# Antibody Fv mutations against a heavy-metal-associated domain-containing protein

Target, a heavy-metal-associated domain-containing protein or one domain of it: MKKKFKLEDLDCANCAAKMEDAIKKIPGVNDASVSFMTQKMSIDAEDAKFDEIMKEVVAVCAKVEPDCKILF

Starting Fv, numbered sequentially along each chain: VH: QVQLQQPGAELVKPGASVKLSCKASGYTFISYFMNWVKQRPGQGLEWIGNIYPYFALTHYNEKFKNKATLTVDTSSSTAYMQLSSLTSDDSAVYYCANVIHFRYYWGQGTLVTVSA VL: DIVMTQAAPSVPVTPGESVSISCRSSKSLVDASGYSQLYWFLQRPGQSPQLLIYRASNRDSGVPDRFSGSGSGTAFTLRISRVEAEDVGVYYCLQNLGLRLTFGAGTKLELK

The two are predicted to dock like this:
């Protein structure tokens, strides 16, 4: 399953790259992209575990860049 | 204008439970952690825990793991904290607080008084 | 957990003086953007905490410019120039790195 999300207050391209790398390390994530320019992220992960993985994505992003929010 | 609205006071008996509310407005409630903070009279601020409303995902300070339970009602944009097995040590002001666009907002606090 | 230390429990001051309040963290508070996730609050008697400084050095809207924050990483200072009577209260630092918040114990500003 691949879903896109709007982001709020993503401050720089390097921050986006760090978030993307951290998300890609979450077990069950097939691919991820985080774009500073568009203020969006895309997550491709296993359908059955998608909500569980998104809980971890929220936690990981809050640790890497506390000011950036994922808009659901 | 972000607002966090809390009732002013609760008078409760030892051994009972109380459920405190924090009604949020002025922002996208489900996308921000809500924090709860305890302050005993004349003392400092202690973080109790937080909840991410979209997933009801909670994190607790270990000191409060068996005292506090955090929940939300997303349809009313309201966060709740239940305090169980109340003692005089639970008499305090309890705040909800969050950070939105780099700034912290605080509720007015609810004074909980545990009295026989 | 990240431990926040405000070494001075109180600071006496004469109106018109300048004072500094210190806060230290047990770990670096620098996030991926290079900002220090450190906040300063003033709590006046009977009130909820009021935000003064966010991200270590940025004043919140409406905060007088006699308040300034400095420092990064693990050591932070709140400076109050020309202290006024309305500045009396307890000053708290807060770290906002990650999911779990911690506060300093507070520093009470008292008029001499």
């Amino acid at each position: 399953m691949k879903k896109k999300f709007k982001l709020e207050d993503l401050d720089c391209a390097n921050c986006a790259a760090k978030m993307e790398d951290a998300i890609k390390k979450i077990p069950g994530v097939n691919d991820a992209s985080v774009s500073f320019m568009t203020q969006k992220m895309s997550i491709d992960a296993e359908d059955a575990k998608f909500d569980e993985i998104m809980k971890e994505v929220v936690a990981v992003c809050a640790k890497v860049e506390p000011d950036c929010k994922i808009l659901f | 204008q972000v607002q966090l609205q809390q009732p002013g006071a609760e008078l409760v008996k030892p051994g009972a439970s109380v459920k405190l509310s924090c009604k949020a407005s002025g922002y996208t409630f489900i996308s921000y952690f809500m924090n709860w903070v305890k302050q005993r009279p004349g003392q400092g601020l202690e973080w109790i825990g937080n909840i991410y409303p979209y997933f009801a995902l909670t994190h607790y300070n270990e000191k409060f793991k068996n005292k506090a339970t955090l929940t939300v009602d997303t349809s009313s944009s309201t966060a709740y904290m239940q305090l169980s097995s109340l003692t005089s040590d639970d008499s305090a002001v309890y705040y909800c607080a969050n950070v939105i666009h780099f700034r912290y907002y605080w509720g007015q606090g609810t004074l909980v008084t545990v009295s026989a | 957990d990240i431990v926040m230390t405000q070494a001075a429990p109180s600071v006496p001051v004469t109106p018109g003086e300048s004072v500094s309040i210190s806060c230290r963290s047990s770990k670096s508070l620098v996030d991926a953007s290079g900002y220090s996730q450190l906040y300063w609050f003033l709590q006046r008697p009977g009130q909820s905490p009021q935000l003064l400084i966010y991200r270590a050095s940025n004043r919140d809207s409406g905060v007088p410019d006699r308040f300034s924050g400095s420092g990064s990483g693990t050591a932070f200072t709140l400076r109050i120039s020309r202290v006024e009577a309305e500045d009396v209260g307890v000053y708290y630092c807060l770290q906002n790195l990650g999911l779990r918040l911690t506060f300093g114990a507070g520093t009470k500003l008292e008029l001499k």

All structures and outcomes here were computed, and none was measured in an experiment.

## CDR-H2 and CDR-L1

In round 1, VH Y54W was a poorer predicted binder than the starting design, which remained the running best. The tryptophan lay against the target's C-terminal F72, as the tyrosine had, but VH I30 lost contact with that residue. The larger ring may have disturbed the packing around it.

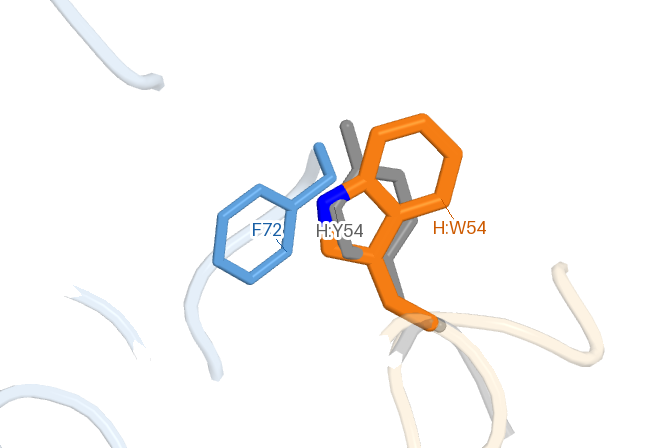
VH Y54W beside target F72, with the old side chain gray, the new one orange and target residues blue. Each close-up shows one of several predicted models, with close polar atoms joined by dashes; the text goes by what most predictions agree on, which may be fewer bonds.

Round 2 tried VL Q37Y, and predicted affinity decreased. The glutamine had rested on target P66 and hydrogen-bonded to target D67, whereas tyrosine only packed against them. VL A32 also lost its backbone hydrogen bond to target V64, suggesting that the ring shifted CDR-L1.

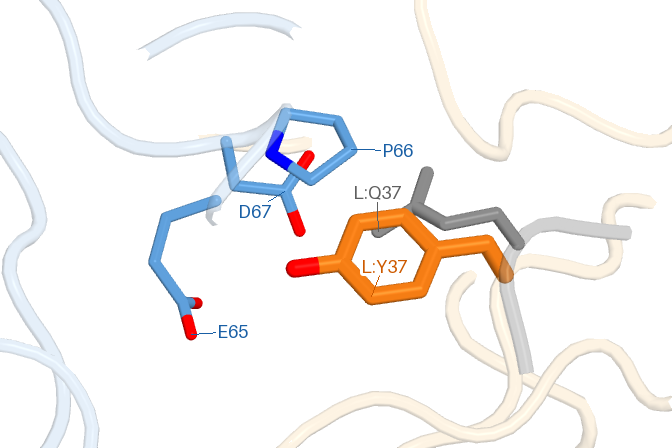
VL Q37Y with target E65, P66 and D67.

VH Y54E, in round 3, scored far below the running best. The complex could no longer be modelled reliably, so its contacts were unknown. A carboxylate was probably a poor substitute for an aromatic ring beside the hydrophobic target F72.

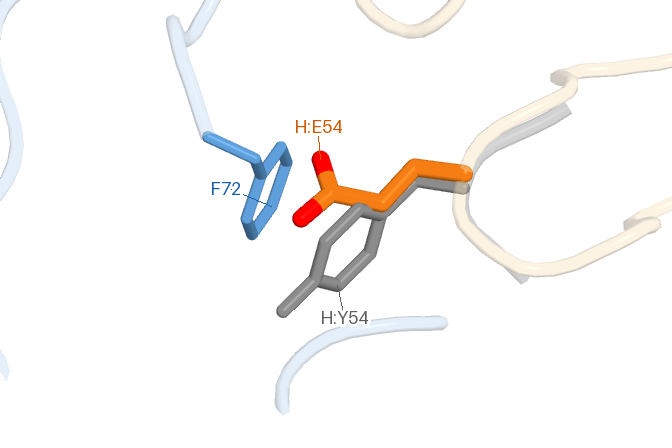
VH Y54E near target F72, overlaid on the earlier design's pose.

Round 4's VH Y52V was expected to hurt binding. The tyrosine had packed against target V58 and F72 and hydrogen-bonded to the backbone of target I70. Valine hardly reached this hydrophobic patch, and new polar contacts from VL evidently did not compensate.

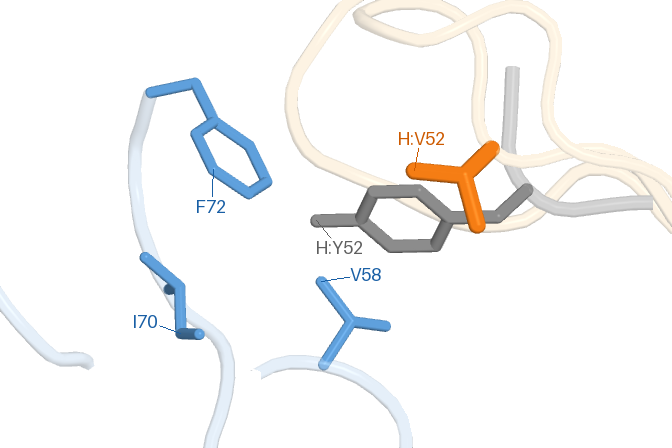
VH Y52V with target V58, I70 and F72.

In round 5, VL A32V/N96S gave a poorer predicted binder. The valine kept contact with target V64 and reached target C15 and K18, but lacked the alanine's backbone hydrogen bond to V64. VL position 96 only grazed target P66 before and after. The lost bond was a plausible cause, though neither mutation was tested alone.

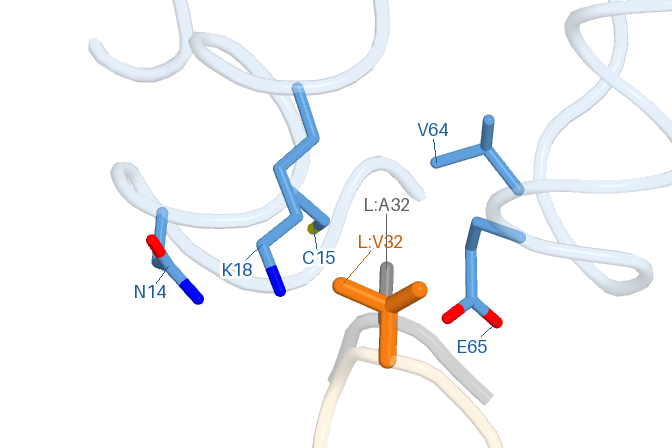
VL A32V with target N14, C15, K18, V64 and E65.

## The CDR3 loops

With VH H101N in round 6, predicted affinity decreased. The histidine had lain against target E8 and hydrogen-bonded to target D9, both on a strand. Asparagine made only glancing contact with them, so polarity without the ring's reach seemed insufficient.

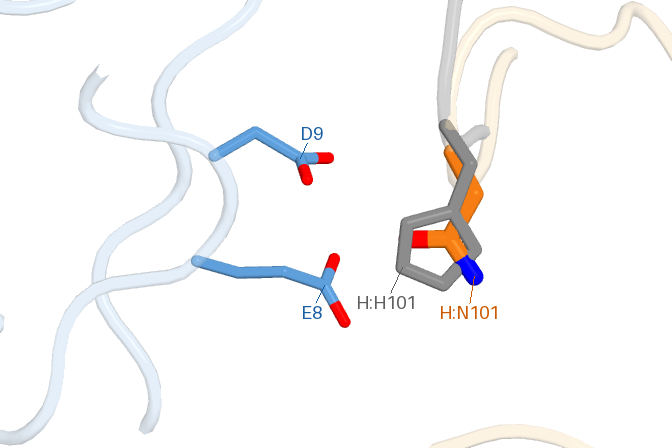
VH H101N with target E8 and D9.

VL N96A, in round 7, scored level with the running best and was not kept. Both side chains merely brushed target P66, consistent with a position that contributed little. VL R55 gained a salt bridge to target E65, with no net predicted benefit.

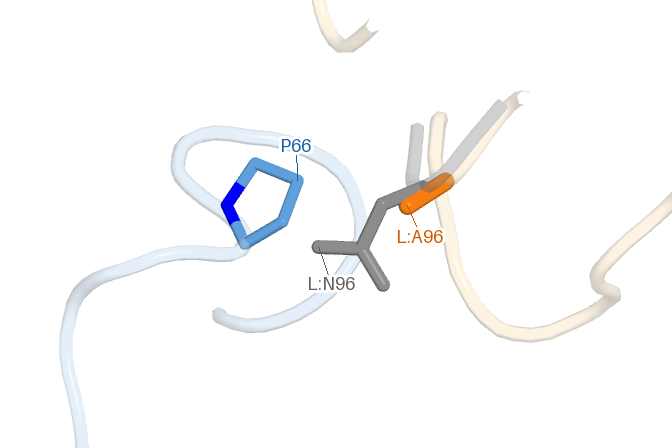
VL N96A beside target P66.

## CDR-L1 and CDR-H1

Round 8 introduced VL S33D, a far poorer predicted binder. The serine had hydrogen-bonded to target E65 through both its side chain and its backbone. Aspartate lost those bonds and, although it touched target C15, put negative charge near target D11 and E65. Repulsion probably compounded the loss.

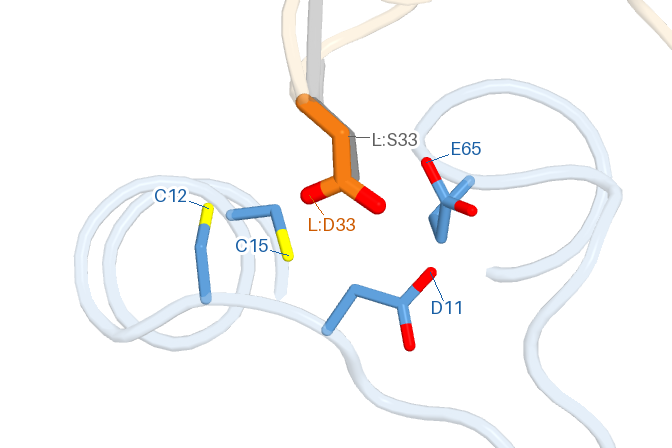
VL S33D with target D11, C12, C15 and E65.

In round 9, VH S31N increased predicted affinity and became the running best. Like the serine, the asparagine packed against target L71 and hydrogen-bonded to the backbone of target F72, but it gave up a bond to the backbone of target I70. The contacts did not explain the gain.

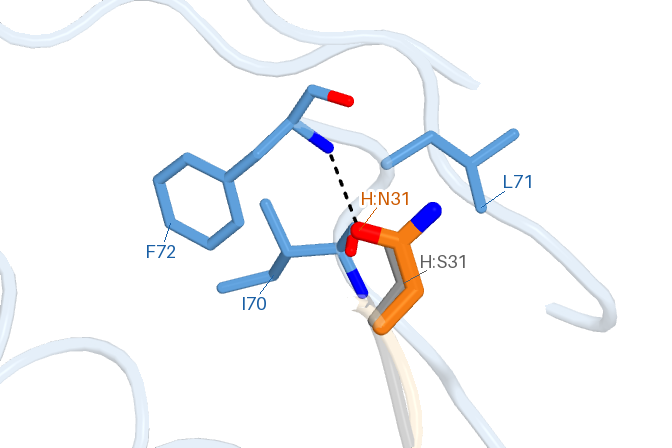
VH S31N with target I70, L71 and F72.

VL Q37N, tried on that design in round 10, scored far below it. The asparagine still lay on target P66 but lost the hydrogen bond to target D67. With one methylene fewer, the same amide apparently could not span the gap.

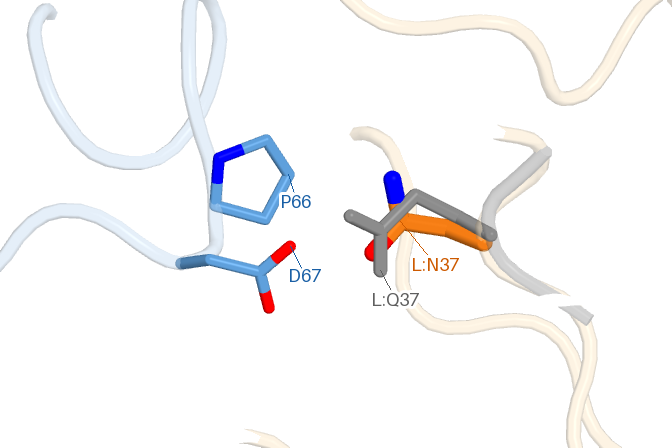
VL Q37N with target P66 and D67.

Round 11 repeated VL Q37Y, now in the presence of VH N31, and it was again expected to hurt binding. This time the tyrosine hydrogen-bonded to target E65, while VL Y39 bonded to target D67. These contacts did not appear to replace the glutamine's own bond to D67, which every substitution here had removed.

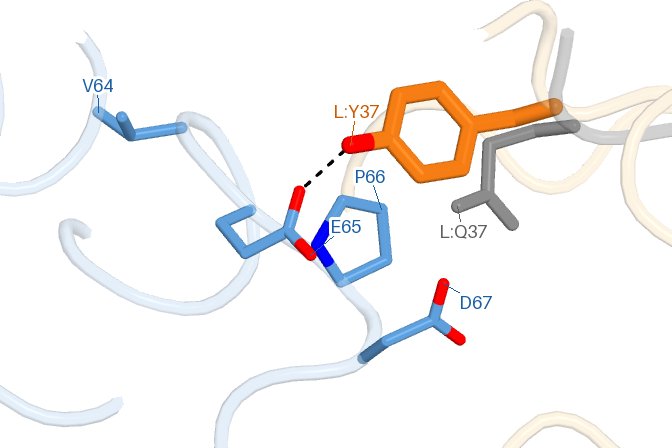
VL Q37Y with target V64, E65, P66 and D67.

## CDR-H2 and CDR-L3

For VH Y52W in round 12, predicted affinity decreased sharply. The tyrosine had sat against target V58 and F72, but the variant yielded no dependable model of the complex. Taken with the valine result, this suggested a space suited to a single aromatic ring.

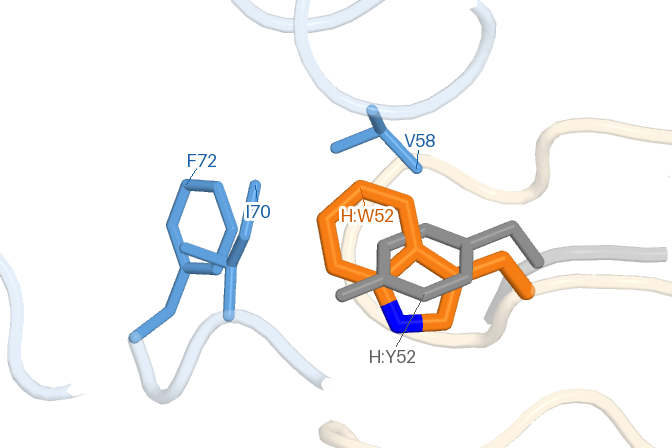
VH Y52W with target V58, I70 and F72.

Round 13 combined VH Y54D/VL G98D and scored far below the running best, again without a trustworthy placement on the target. The tyrosine had contacted target F72, and the glycine had skimmed target A62, K63 and P66. The result echoed VH Y54E, but either aspartate could have been responsible.

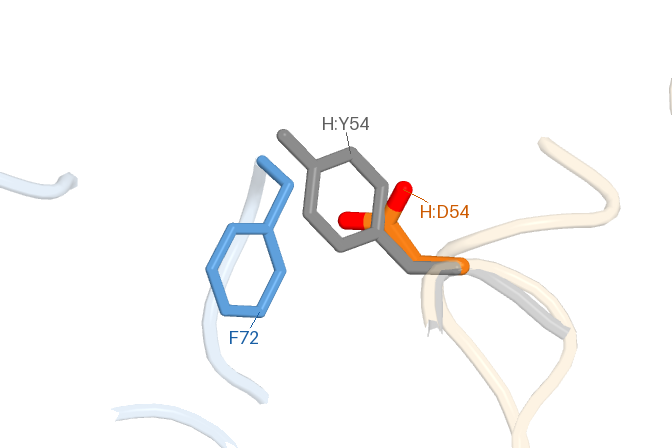
VH Y54D near target F72, superimposed on the earlier design's pose.

## CDR-L1 at the acidic loop

VL D31F, in round 14, left predicted affinity about unchanged and was not carried forward. The aspartate had sat close to the like charges of target E65 and D67, while phenylalanine packed against target E65 and P66. Any relief from repulsion may have been offset by placing a bulky nonpolar ring in polar surroundings.

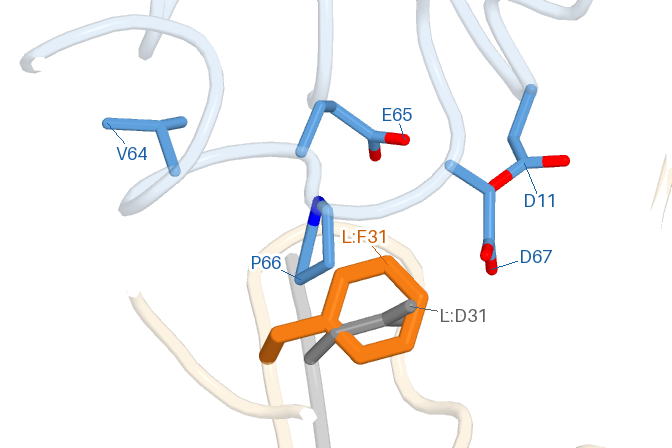
VL D31F with target D11, V64, E65, P66 and D67.

In round 15, VL D31S was a better predicted binder and took over as the running best. Serine also removed the negative charge, and it hydrogen-bonded to target E65. Nearby, VL Q37 gained a bond to E65 and the VL A32 backbone gained one to target N14. A small neutral donor seemed to let the loop settle against the target.

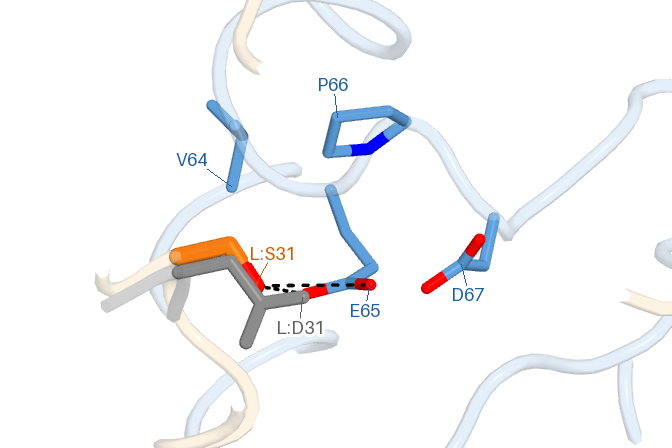
VL D31S with target V64, E65, P66 and D67.

## Aromatic contacts of VH and their VL neighbors

Round 16 added VH Y52F/F102Y, which scored above the running best and replaced it. VH F52 preserved the packing on target V58 and F72. The tyrosine's earlier bond to target I70 was already absent, so its hydroxyl may have been dispensable. VH Y102 kept the phenylalanine's contacts with target D9 and D67 and added a hydrogen bond to target D11. That bond could explain the gain, but the mutations were not separated.

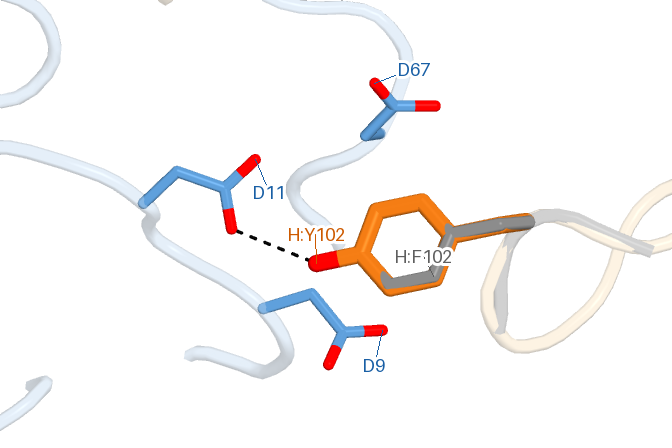
VH F102Y with target D9, D11 and D67.

With VH F33R/VL S31I in round 17, predicted affinity decreased steeply. The phenylalanine had packed on target V58, whereas arginine scarcely met V58 or target A62. Isoleucine traded the serine's hydrogen bond to target E65 for contact with target P66, and VL A32 lost its hold on target N14 and V64. Both the hydrophobic and the polar contacts suffered, so neither mutation could be singled out.

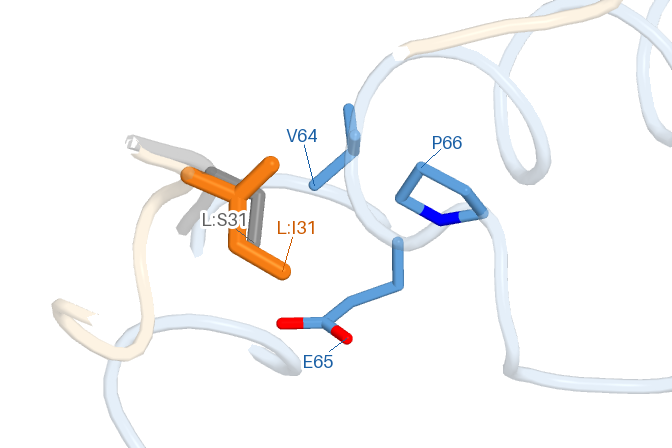
VL S31I with target V64, E65 and P66.

VH Y54V, in round 18, gave a poorer predicted binder and was dropped. Valine still touched target F72, presumably over less area than the tyrosine ring. Larger, smaller and acidic replacements had all scored below tyrosine at this position.

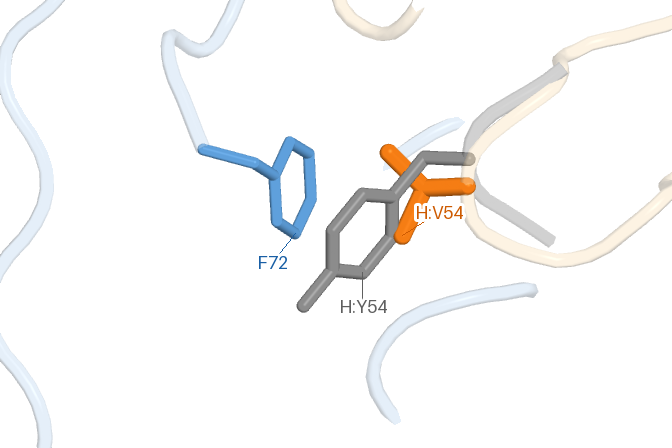
VH Y54V beside target F72.

## The resulting interface

The best design overall came from round 16 and carried VH S31N/Y52F/F102Y and VL D31S. It was a far better predicted binder than the start, and its interface was modelled with confidence.

Final sequence: VH: QVQLQQPGAELVKPGASVKLSCKASGYTFINYFMNWVKQRPGQGLEWIGNIFPYFALTHYNEKFKNKATLTVDTSSSTAYMQLSSLTSDDSAVYYCANVIHYRYYWGQGTLVTVSA VL: DIVMTQAAPSVPVTPGESVSISCRSSKSLVSASGYSQLYWFLQRPGQSPQLLIYRASNRDSGVPDRFSGSGSGTAFTLRISRVEAEDVGVYYCLQNLGLRLTFGAGTKLELK

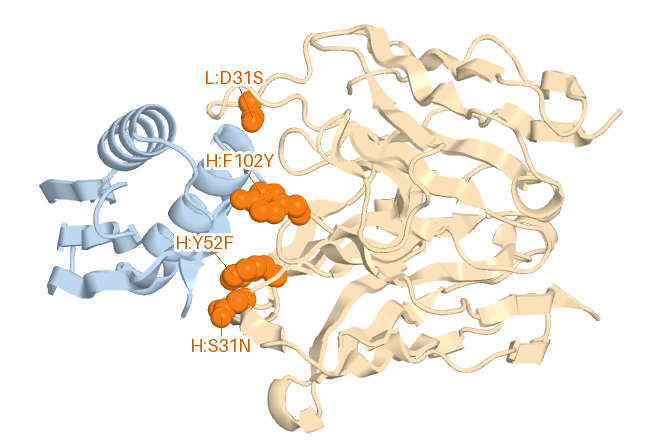
The whole final complex, with the target pale blue, the binder pale orange and side chains that differ from the start as orange spheres.

The predictions favored aromatic cover for the hydrophobic patch around target V58 and F72, supplied by VH F33, F52, Y54 and F55. Single rings suited VH 52 and 54, where tryptophan and valine both fared worse and acids at 54 went with large losses. Alongside them, asparagine was preferred to serine at VH 31, against target L71 and the F72 backbone.

On the acidic surface of target E8, D9, D11, E65 and D67, the predictions favored hydrogen-bond donors of the right length. These were histidine at VH 101, serine at VL 31 and 33, glutamine at VL 37, and possibly tyrosine at VH 102. VL R55 supplied salt bridges and VL L99 packed on the helix at target A59, A62 and K63, though neither was varied. The models argued against negative charge at VL 31 or 33, against shortening VH 101 or VL 37, and, more tentatively, against changes that break the backbone bond between VL A32 and target V64.